# Fitting a nanobody to a charged face of a NIPSNAP protein

How do you grip a surface that is crowded with charge? Our target, a NIPSNAP family protein from an unclassified Amycolatopsis, offers a helix that mixes acids with arginines, beside a strand rich in arginine. Charged groups here are already well served by water, so a binder has to repay the cost of burying them.

The target sequence is: MITCVVDYVIDPAKITEFERFAHAWMRLVAREGGAHHGYFLPAEGASDEARALFSFESLAAYEQYRALFGVDPEFIAADRIRDESGCVVRYRRTFLRPLLPDDD

Our starting nanobody is: EVQLVESGGGVVQPGGSLRLSCAASGSTEGIFKRAWYRQAPGKQRELVALINSNGITFSADSVKGRFTISRVNAKDTVYLQMNSLRPEDTALYYCYMEQEVGDWDLLYWGQGTLVTVSS

Numbering runs sequentially along each chain, with no antibody scheme. All structures and binding verdicts here come from computation, not measurement.

At the outset, the binder's framework and K33 meet the target helix around D83, CDR2 touches the target's G70, V71 and I76, and CDR3 runs along the target strand from V89 to R93. A script picks the substitutions, and we compare each design with the best so far, the working design.

## E98D/D103G/L106N/L107V

Our first entry is E98D/D103G/L106N/L107V, and the predicted verdict is a badly impaired binder. These CDR3 positions had supplied salt bridges to the target's R82 and R92 and packing against its V88, V89 and R90. The new design has no reliable pose, so we cannot say which change matters. We keep the starting nanobody.

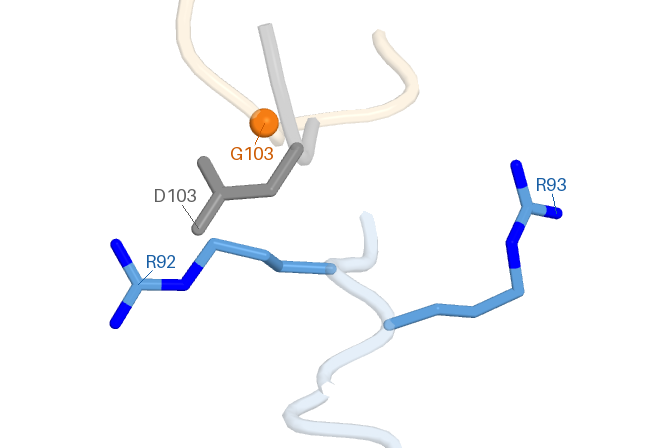
D103G is shown by the target's R92 and R93, with the old side chain gray, the new one orange and target residues blue. The close-ups each come from a single predicted structure, whose polar contacts are dashed; the discussion ignores those that don't recur across predictions.

## L50W/E100D/D103E/W104Y

Relative to the working design, L50W/E100D/D103E/W104Y is likely to be very detrimental to binding. Originally, L50 touches the target's G70 and I76, the acids pair with its R93 and R92, and W104 lies along its R90 to R92. The charges are conserved but their reach changes. Again no trustworthy pose emerges, and we set the design aside.

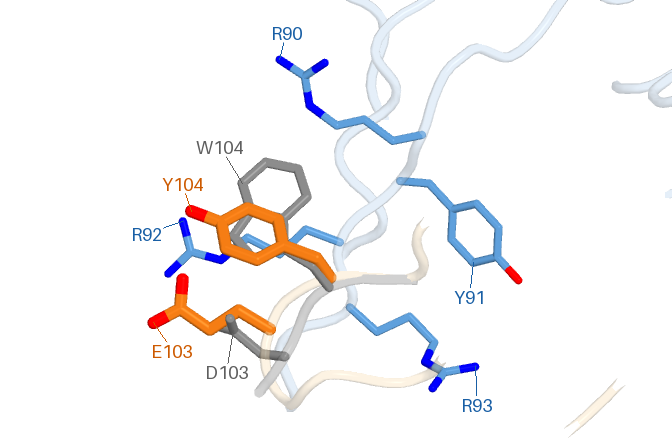
W104Y and D103E, laid onto the earlier design's pose, appear with target residues R90 to R93.

## N52L/Y96Q/E100Y/D103E

When we model N52L/Y96Q/E100Y/D103E, the complex is destabilized. Y100 rests on the target's R66 instead of pairing with R93, and E103 loses the salt bridge to R92. Q96 still hydrogen-bonds to the target's D83 and L52 packs on G70, but CDR2 lets go of I76. The lost pairing and packing may together explain why this design falls behind.

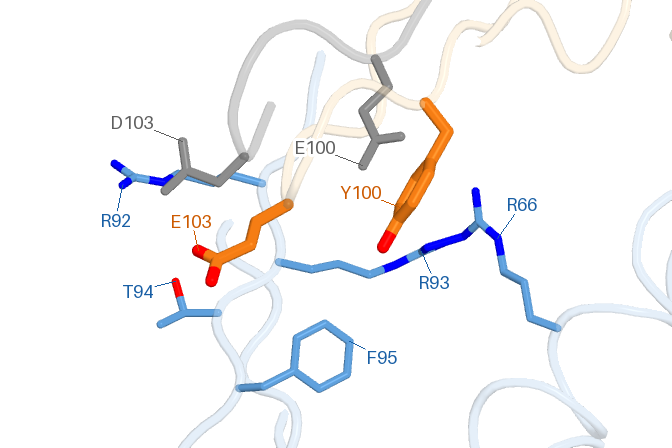
D103E and E100Y are shown with the target's R66 and R92 to F95.

## K33R/D105S

Looking at K33R/D105S, the predicted binding verdict is strongly favorable. In CDR1, lysine had paired with the target's D79 and D83, while arginine holds only D79. In CDR3, S105 gives up the salt bridge to the target's R93 but keeps its backbone and side-chain hydrogen bonds to Y91. The binder's N52 also gains a hydrogen bond to the target's G70 backbone.

So salt bridges disappear, yet the prediction improves. Perhaps serine fits against the strand with less cost in shedding water, though we cannot separate the two substitutions. Both enter the working design.

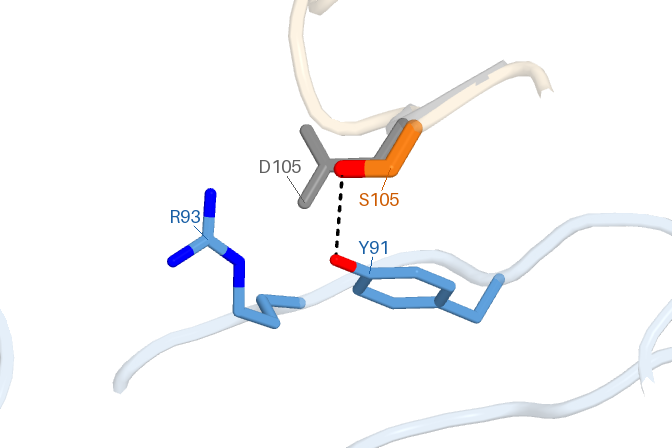
D105S is shown beside the target's Y91 and R93.

## L50N/I56Y/S105T/L106W

In the model, L50N/I56Y/S105T/L106W appears highly detrimental to binding. N50 loses leucine's packing on the target's I76, and T105 loses the side-chain hydrogen bond to Y91. The larger Y56 and W106 simply keep their target partners, V71 and R90. Meanwhile the binder's R33 switches from D79 to D83 on the target, suggesting a wider disturbance. We drop all four.

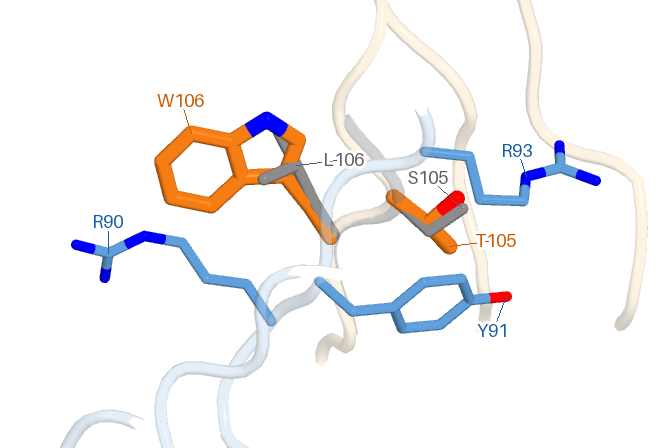
S105T and L106W appear with the target's R90, Y91 and R93.

## N52T/I56N/L107F

What N52T/I56N/L107F produces is essentially unaltered predicted binding. L107 had packed on the target's V88, and phenylalanine spreads across R82 and V88 to Y91. But T52 loses the hydrogen bond to the target's G70, and the binder's W109 leaves the target's D83. N56 still touches the target's V71. Gains and losses may cancel, and the working design stays.

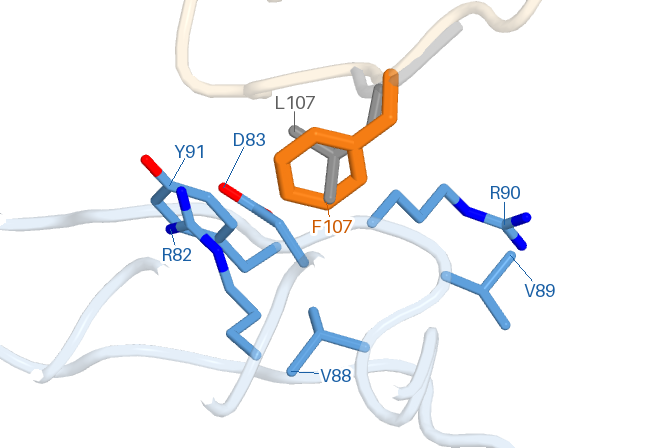
L107F is shown among the target's R82, D83 and V88 to Y91.

## L50A/Y96K/L106I

For L50A/Y96K/L106I, the computed verdict is an impaired binder. Y96 had hydrogen-bonded to both R82 and D83 of the target. Lysine forms a salt bridge with D83, but puts positive charge beside R82, which plausibly offsets the gain. A50 no longer reaches the target's I76, I106 stays on R90, and the binder's F32 loses the target's R66 and F69. We keep none of this.

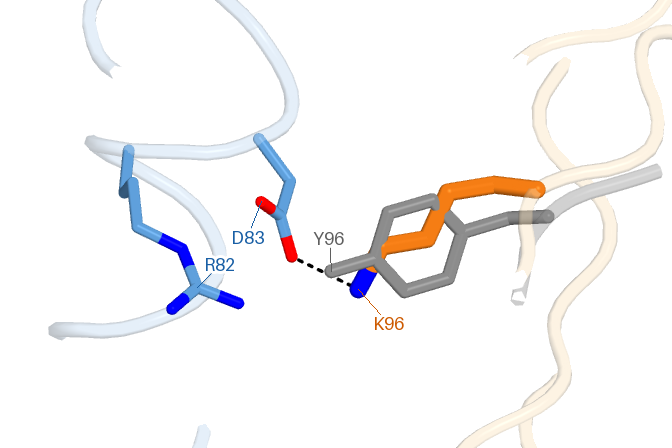
Y96K is shown with the target's R82 and D83.

## E98Q/S105Q

E98Q/S105Q is likely to be neutral for binding. Q98 replaces a salt bridge to the target's R82 with a hydrogen bond. Q105 keeps the backbone bond to the target's Y91, loses the side-chain one, and adds packing on R93, which no longer pairs with the binder's E100. A charge at 98 seems dispensable, but the working design is unchanged.

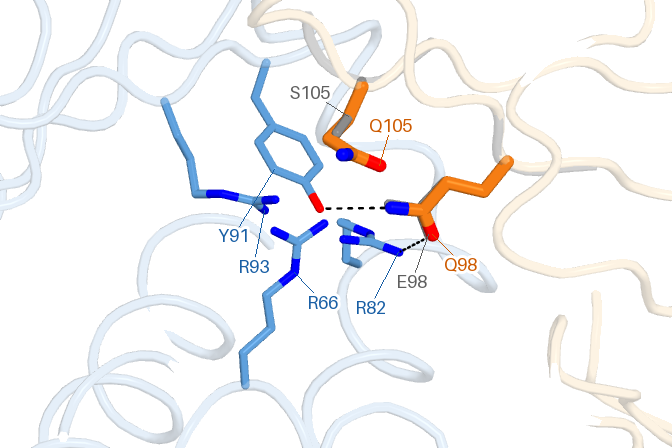
S105Q and E98Q appear with the target's R66, R82, Y91 and R93.

## F58Y/E98Q/D103E/L107F

Modeled with F58Y/E98Q/D103E/L107F, the complex is about as stable as before. Y58 packs on the target's I76 as phenylalanine did. Q98 and E103 give up salt bridges to the target's R82 and R92, while F107 again covers the patch around V88. Broader packing may compensate, but nothing is carried forward.

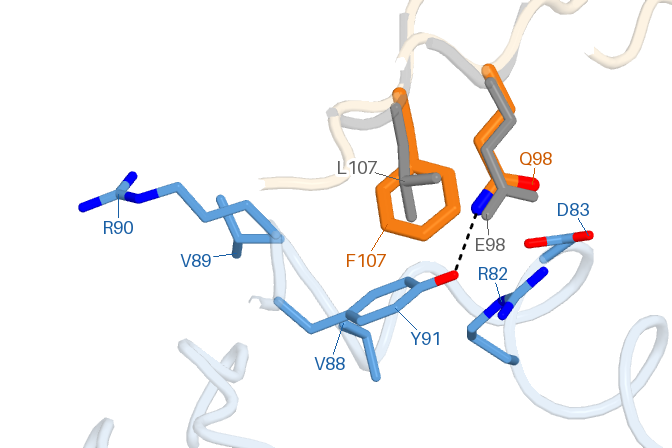
L107F and E98Q are shown with the target's R82, D83 and V88 to Y91.

## R33K/E98Q/D103E/L107F

Turning to R33K/E98Q/D103E/L107F, the predicted verdict is neutral. The CDR3 substitutions repeat the previous design's trade of salt bridges for packing, and K33 recovers its pairing with the target's D83. Lysine is evidently tolerated in this company, a hint that the earlier gain may owe more to S105. We stay with the working design.

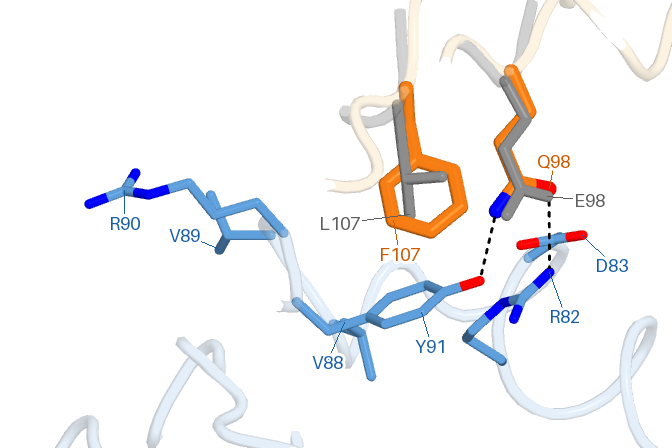
L107F and E98Q appear beside the target's R82, D83 and V88 to Y91.

## R33K/F58Y/E98Q/D103G

R33K/F58Y/E98Q/D103G appears, by prediction, severely detrimental to binding. G103 keeps the backbone hydrogen bond to the target's R93 but has no side chain to offer R92. K33, Y58 and Q98 make familiar contacts, and each has appeared in a neutral design. That casts suspicion on glycine, which may loosen the loop, although F107 is also absent this time. We discard the design.

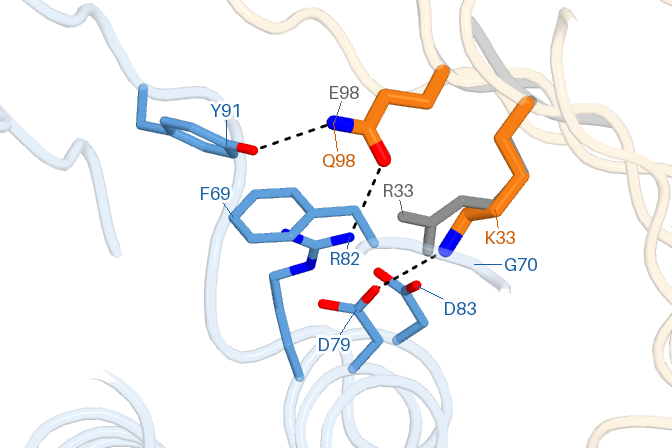
R33K and E98Q are shown with the target's F69, G70, D79, R82, D83 and Y91.

## I56N/F58Y/E98L/D103T

What I56N/F58Y/E98L/D103T produces is tighter predicted binding. T103 exchanges the salt bridge to the target's R92 for a hydrogen bond and keeps the backbone bond to R93. L98 only grazes the target's R82 and Y91, where glutamate had bonded to both. N56 and Y58 retain the target's V71 and I76.

The contacts alone do not explain the gain, especially as the binder's Y96 and S105 also lose hydrogen bonds. Burying less charge is one possibility. All four substitutions join the working design.

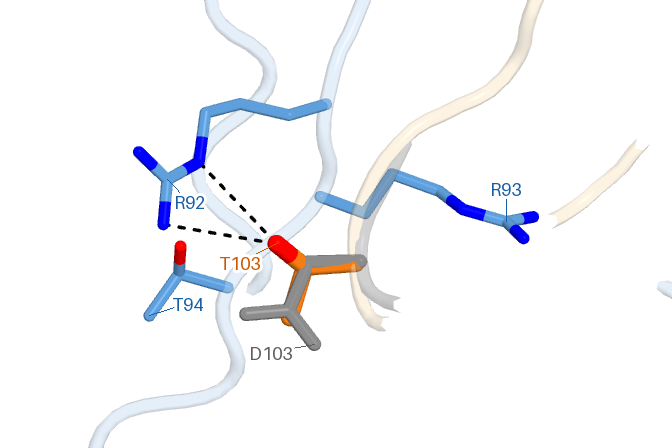
D103T is shown with the target's R92, R93 and T94.

## F32G/L50S/Y96L/L98I

Next comes F32G/L50S/Y96L/L98I, and the modeled verdict is a greatly impaired binder. G32 loses the ring that packed on the target's R66 and F69. L96 still touches the target's D83 but cannot hydrogen-bond to it. Positions 50 and 98 make little contact before or after. The binder's R45 and N52 lose hydrogen bonds too, so several anchors seem to slip together. The working design stands.

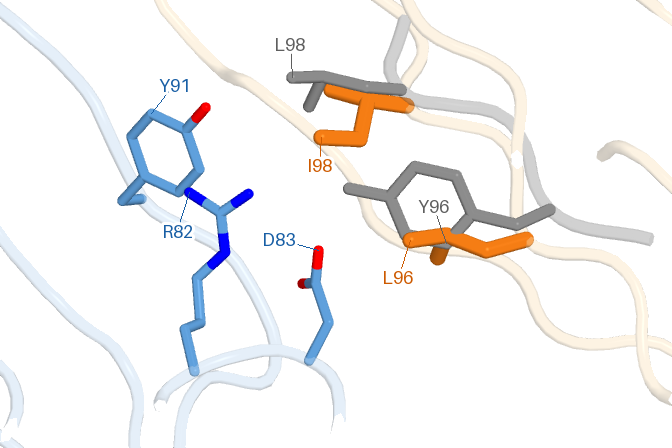
Y96L and L98I appear with the target's R82, D83 and Y91.

## W104Y/S105F

Against the working design, W104Y/S105F is likely to be detrimental to binding. Tryptophan had covered the target's R90, Y91 and R92, whereas tyrosine reaches only R92. F105 keeps serine's contacts with the target's Y91 and adds packing on R93. That may be too little to replace the broad indole ring, and we take neither substitution.

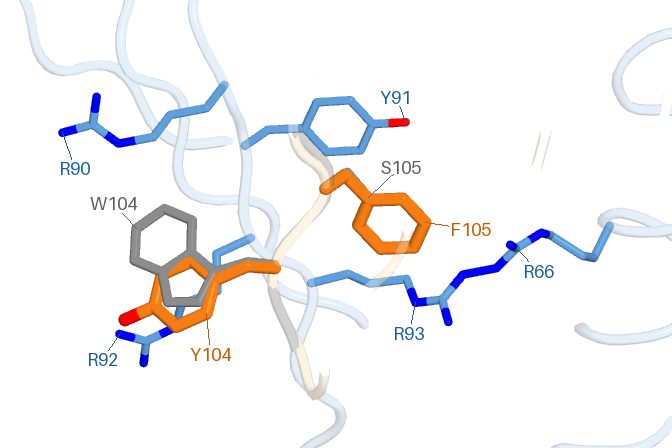
S105F and W104Y are shown with the target's R66 and R90 to R93.

## G30N/R33K/R34M/Y58F

When G30N/R33K/R34M/Y58F is modeled, the complex is destabilized. Positions 30 and 34 have no lasting target contact in either form. K33 adds a salt bridge to the target's D83, and F58 stays on I76. These contacts do not account for the decline, which might arise within CDR1 itself. We leave this design behind.

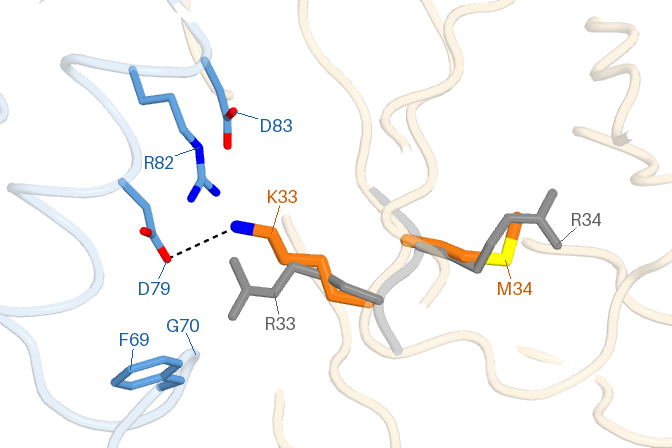
R33K and R34M appear with the target's F69, G70, D79, R82 and D83.

## R33K/Y58W/L107F

Looking at R33K/Y58W/L107F, the computed verdict is neutral. W58 packs on the target's I76 as tyrosine did, K33 adds D83, and F107 widens the contact around V88. In return, the binder's N52 leaves the target's G70 and its W109 leaves the target's D83. With the changes apparently balanced, the working design remains.

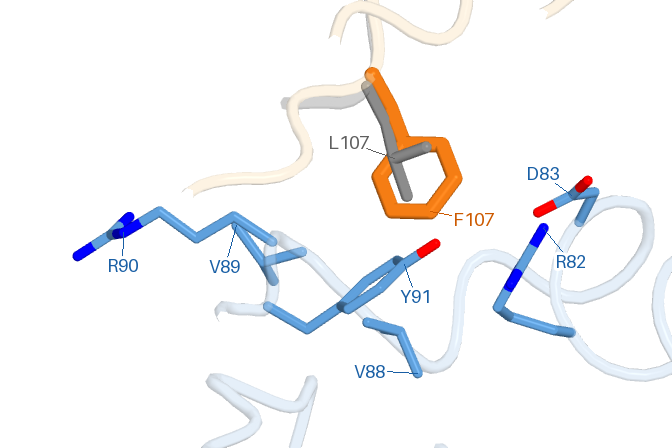
L107F is shown against the target's R82, D83 and V88 to Y91.

## N52E/E100S/L106Y

N52E/E100S/L106Y appears very damaging to predicted binding. N52 had hydrogen-bonded to the backbone of the target's F69 and G70, and glutamate, lacking the amide donor, only packs there. S100 abandons salt bridges to the target's R66 and R93, while Y106 stays on R90. Either polar loss could be costly, and we keep none of the three.

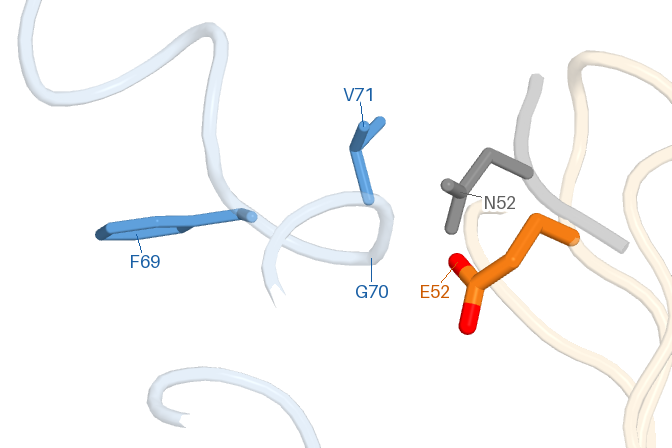
N52E is shown beside the target's F69, G70 and V71.

## I31V/T103S/L107F

What I31V/T103S/L107F produces, in the model, is tighter binding. Position 31 stays clear of the target, and S103 preserves threonine's hydrogen bonds to the target's R92 and R93. F107 extends from the target's V88 across R82 and V89 to Y91, while the binder's W109 loses its packing. The ring is the visible gain, but its earlier designs were neutral, so we cannot credit it alone. We adopt all three.

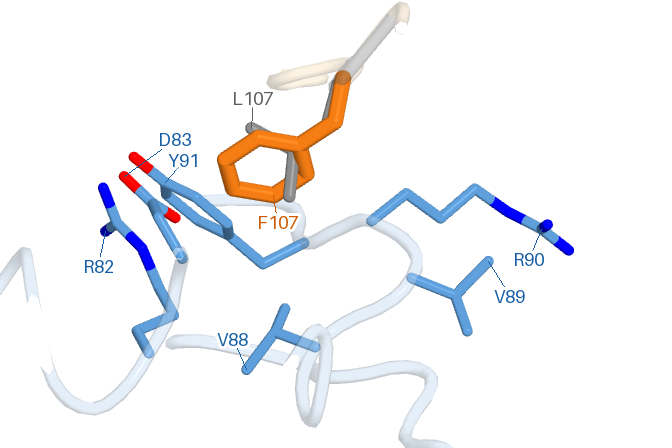
L107F appears with the target's R82, D83 and V88 to Y91.

## What this target wants

That last design is our best overall, with a confidently modeled interface and far better predicted binding than the start. It carries I31V/K33R/I56N/F58Y/E98L/D103S/D105S/L107F.

Its sequence is: EVQLVESGGGVVQPGGSLRLSCAASGSTEGVFRRAWYRQAPGKQRELVALINSNGNTYSADSVKGRFTISRVNAKDTVYLQMNSLRPEDTALYYCYMLQEVGSWSLFYWGQGTLVTVSS

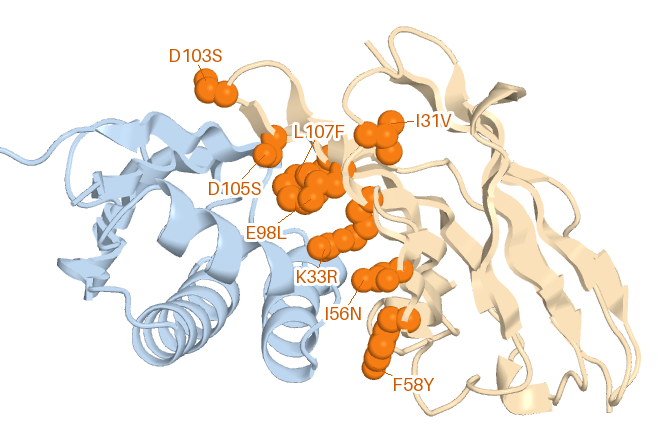
The final complex shows the target in pale blue, the binder in pale orange and side chains that differ from the start as orange spheres.

Along the target strand, the predictions favor backbone pairing with Y91 and R93, through small hydroxyl-bearing residues at binder positions 103 and 105. Around those they favor broad packing from the binder's W104 and L106, with room for phenylalanine at 107. Arginines on the target do not each need an acid: the improved designs shed charges at 98, 103 and 105. The binder's E100, which pairs with the target's R66 and R93, looks worth keeping.

At the target helix, the models favor a positive side chain at binder position 33 for D79, and the binder's Y37 and Y96 as neutral hydrogen-bond partners for D83, supported by framework residues R45 and L47. Nearby, they favor the binder's F32 against the target's R66 and F69, an amide at 52 for the loop backbone, and an aromatic at 58 over the target's I76.

The predictions argue against glycine at 103, a smaller ring at 104, an acid at 52, and replacing the binder's L50, Y96, E100 or L106. Those substitutions always came with others, so these warnings are inferences from recurring patterns and lost contacts.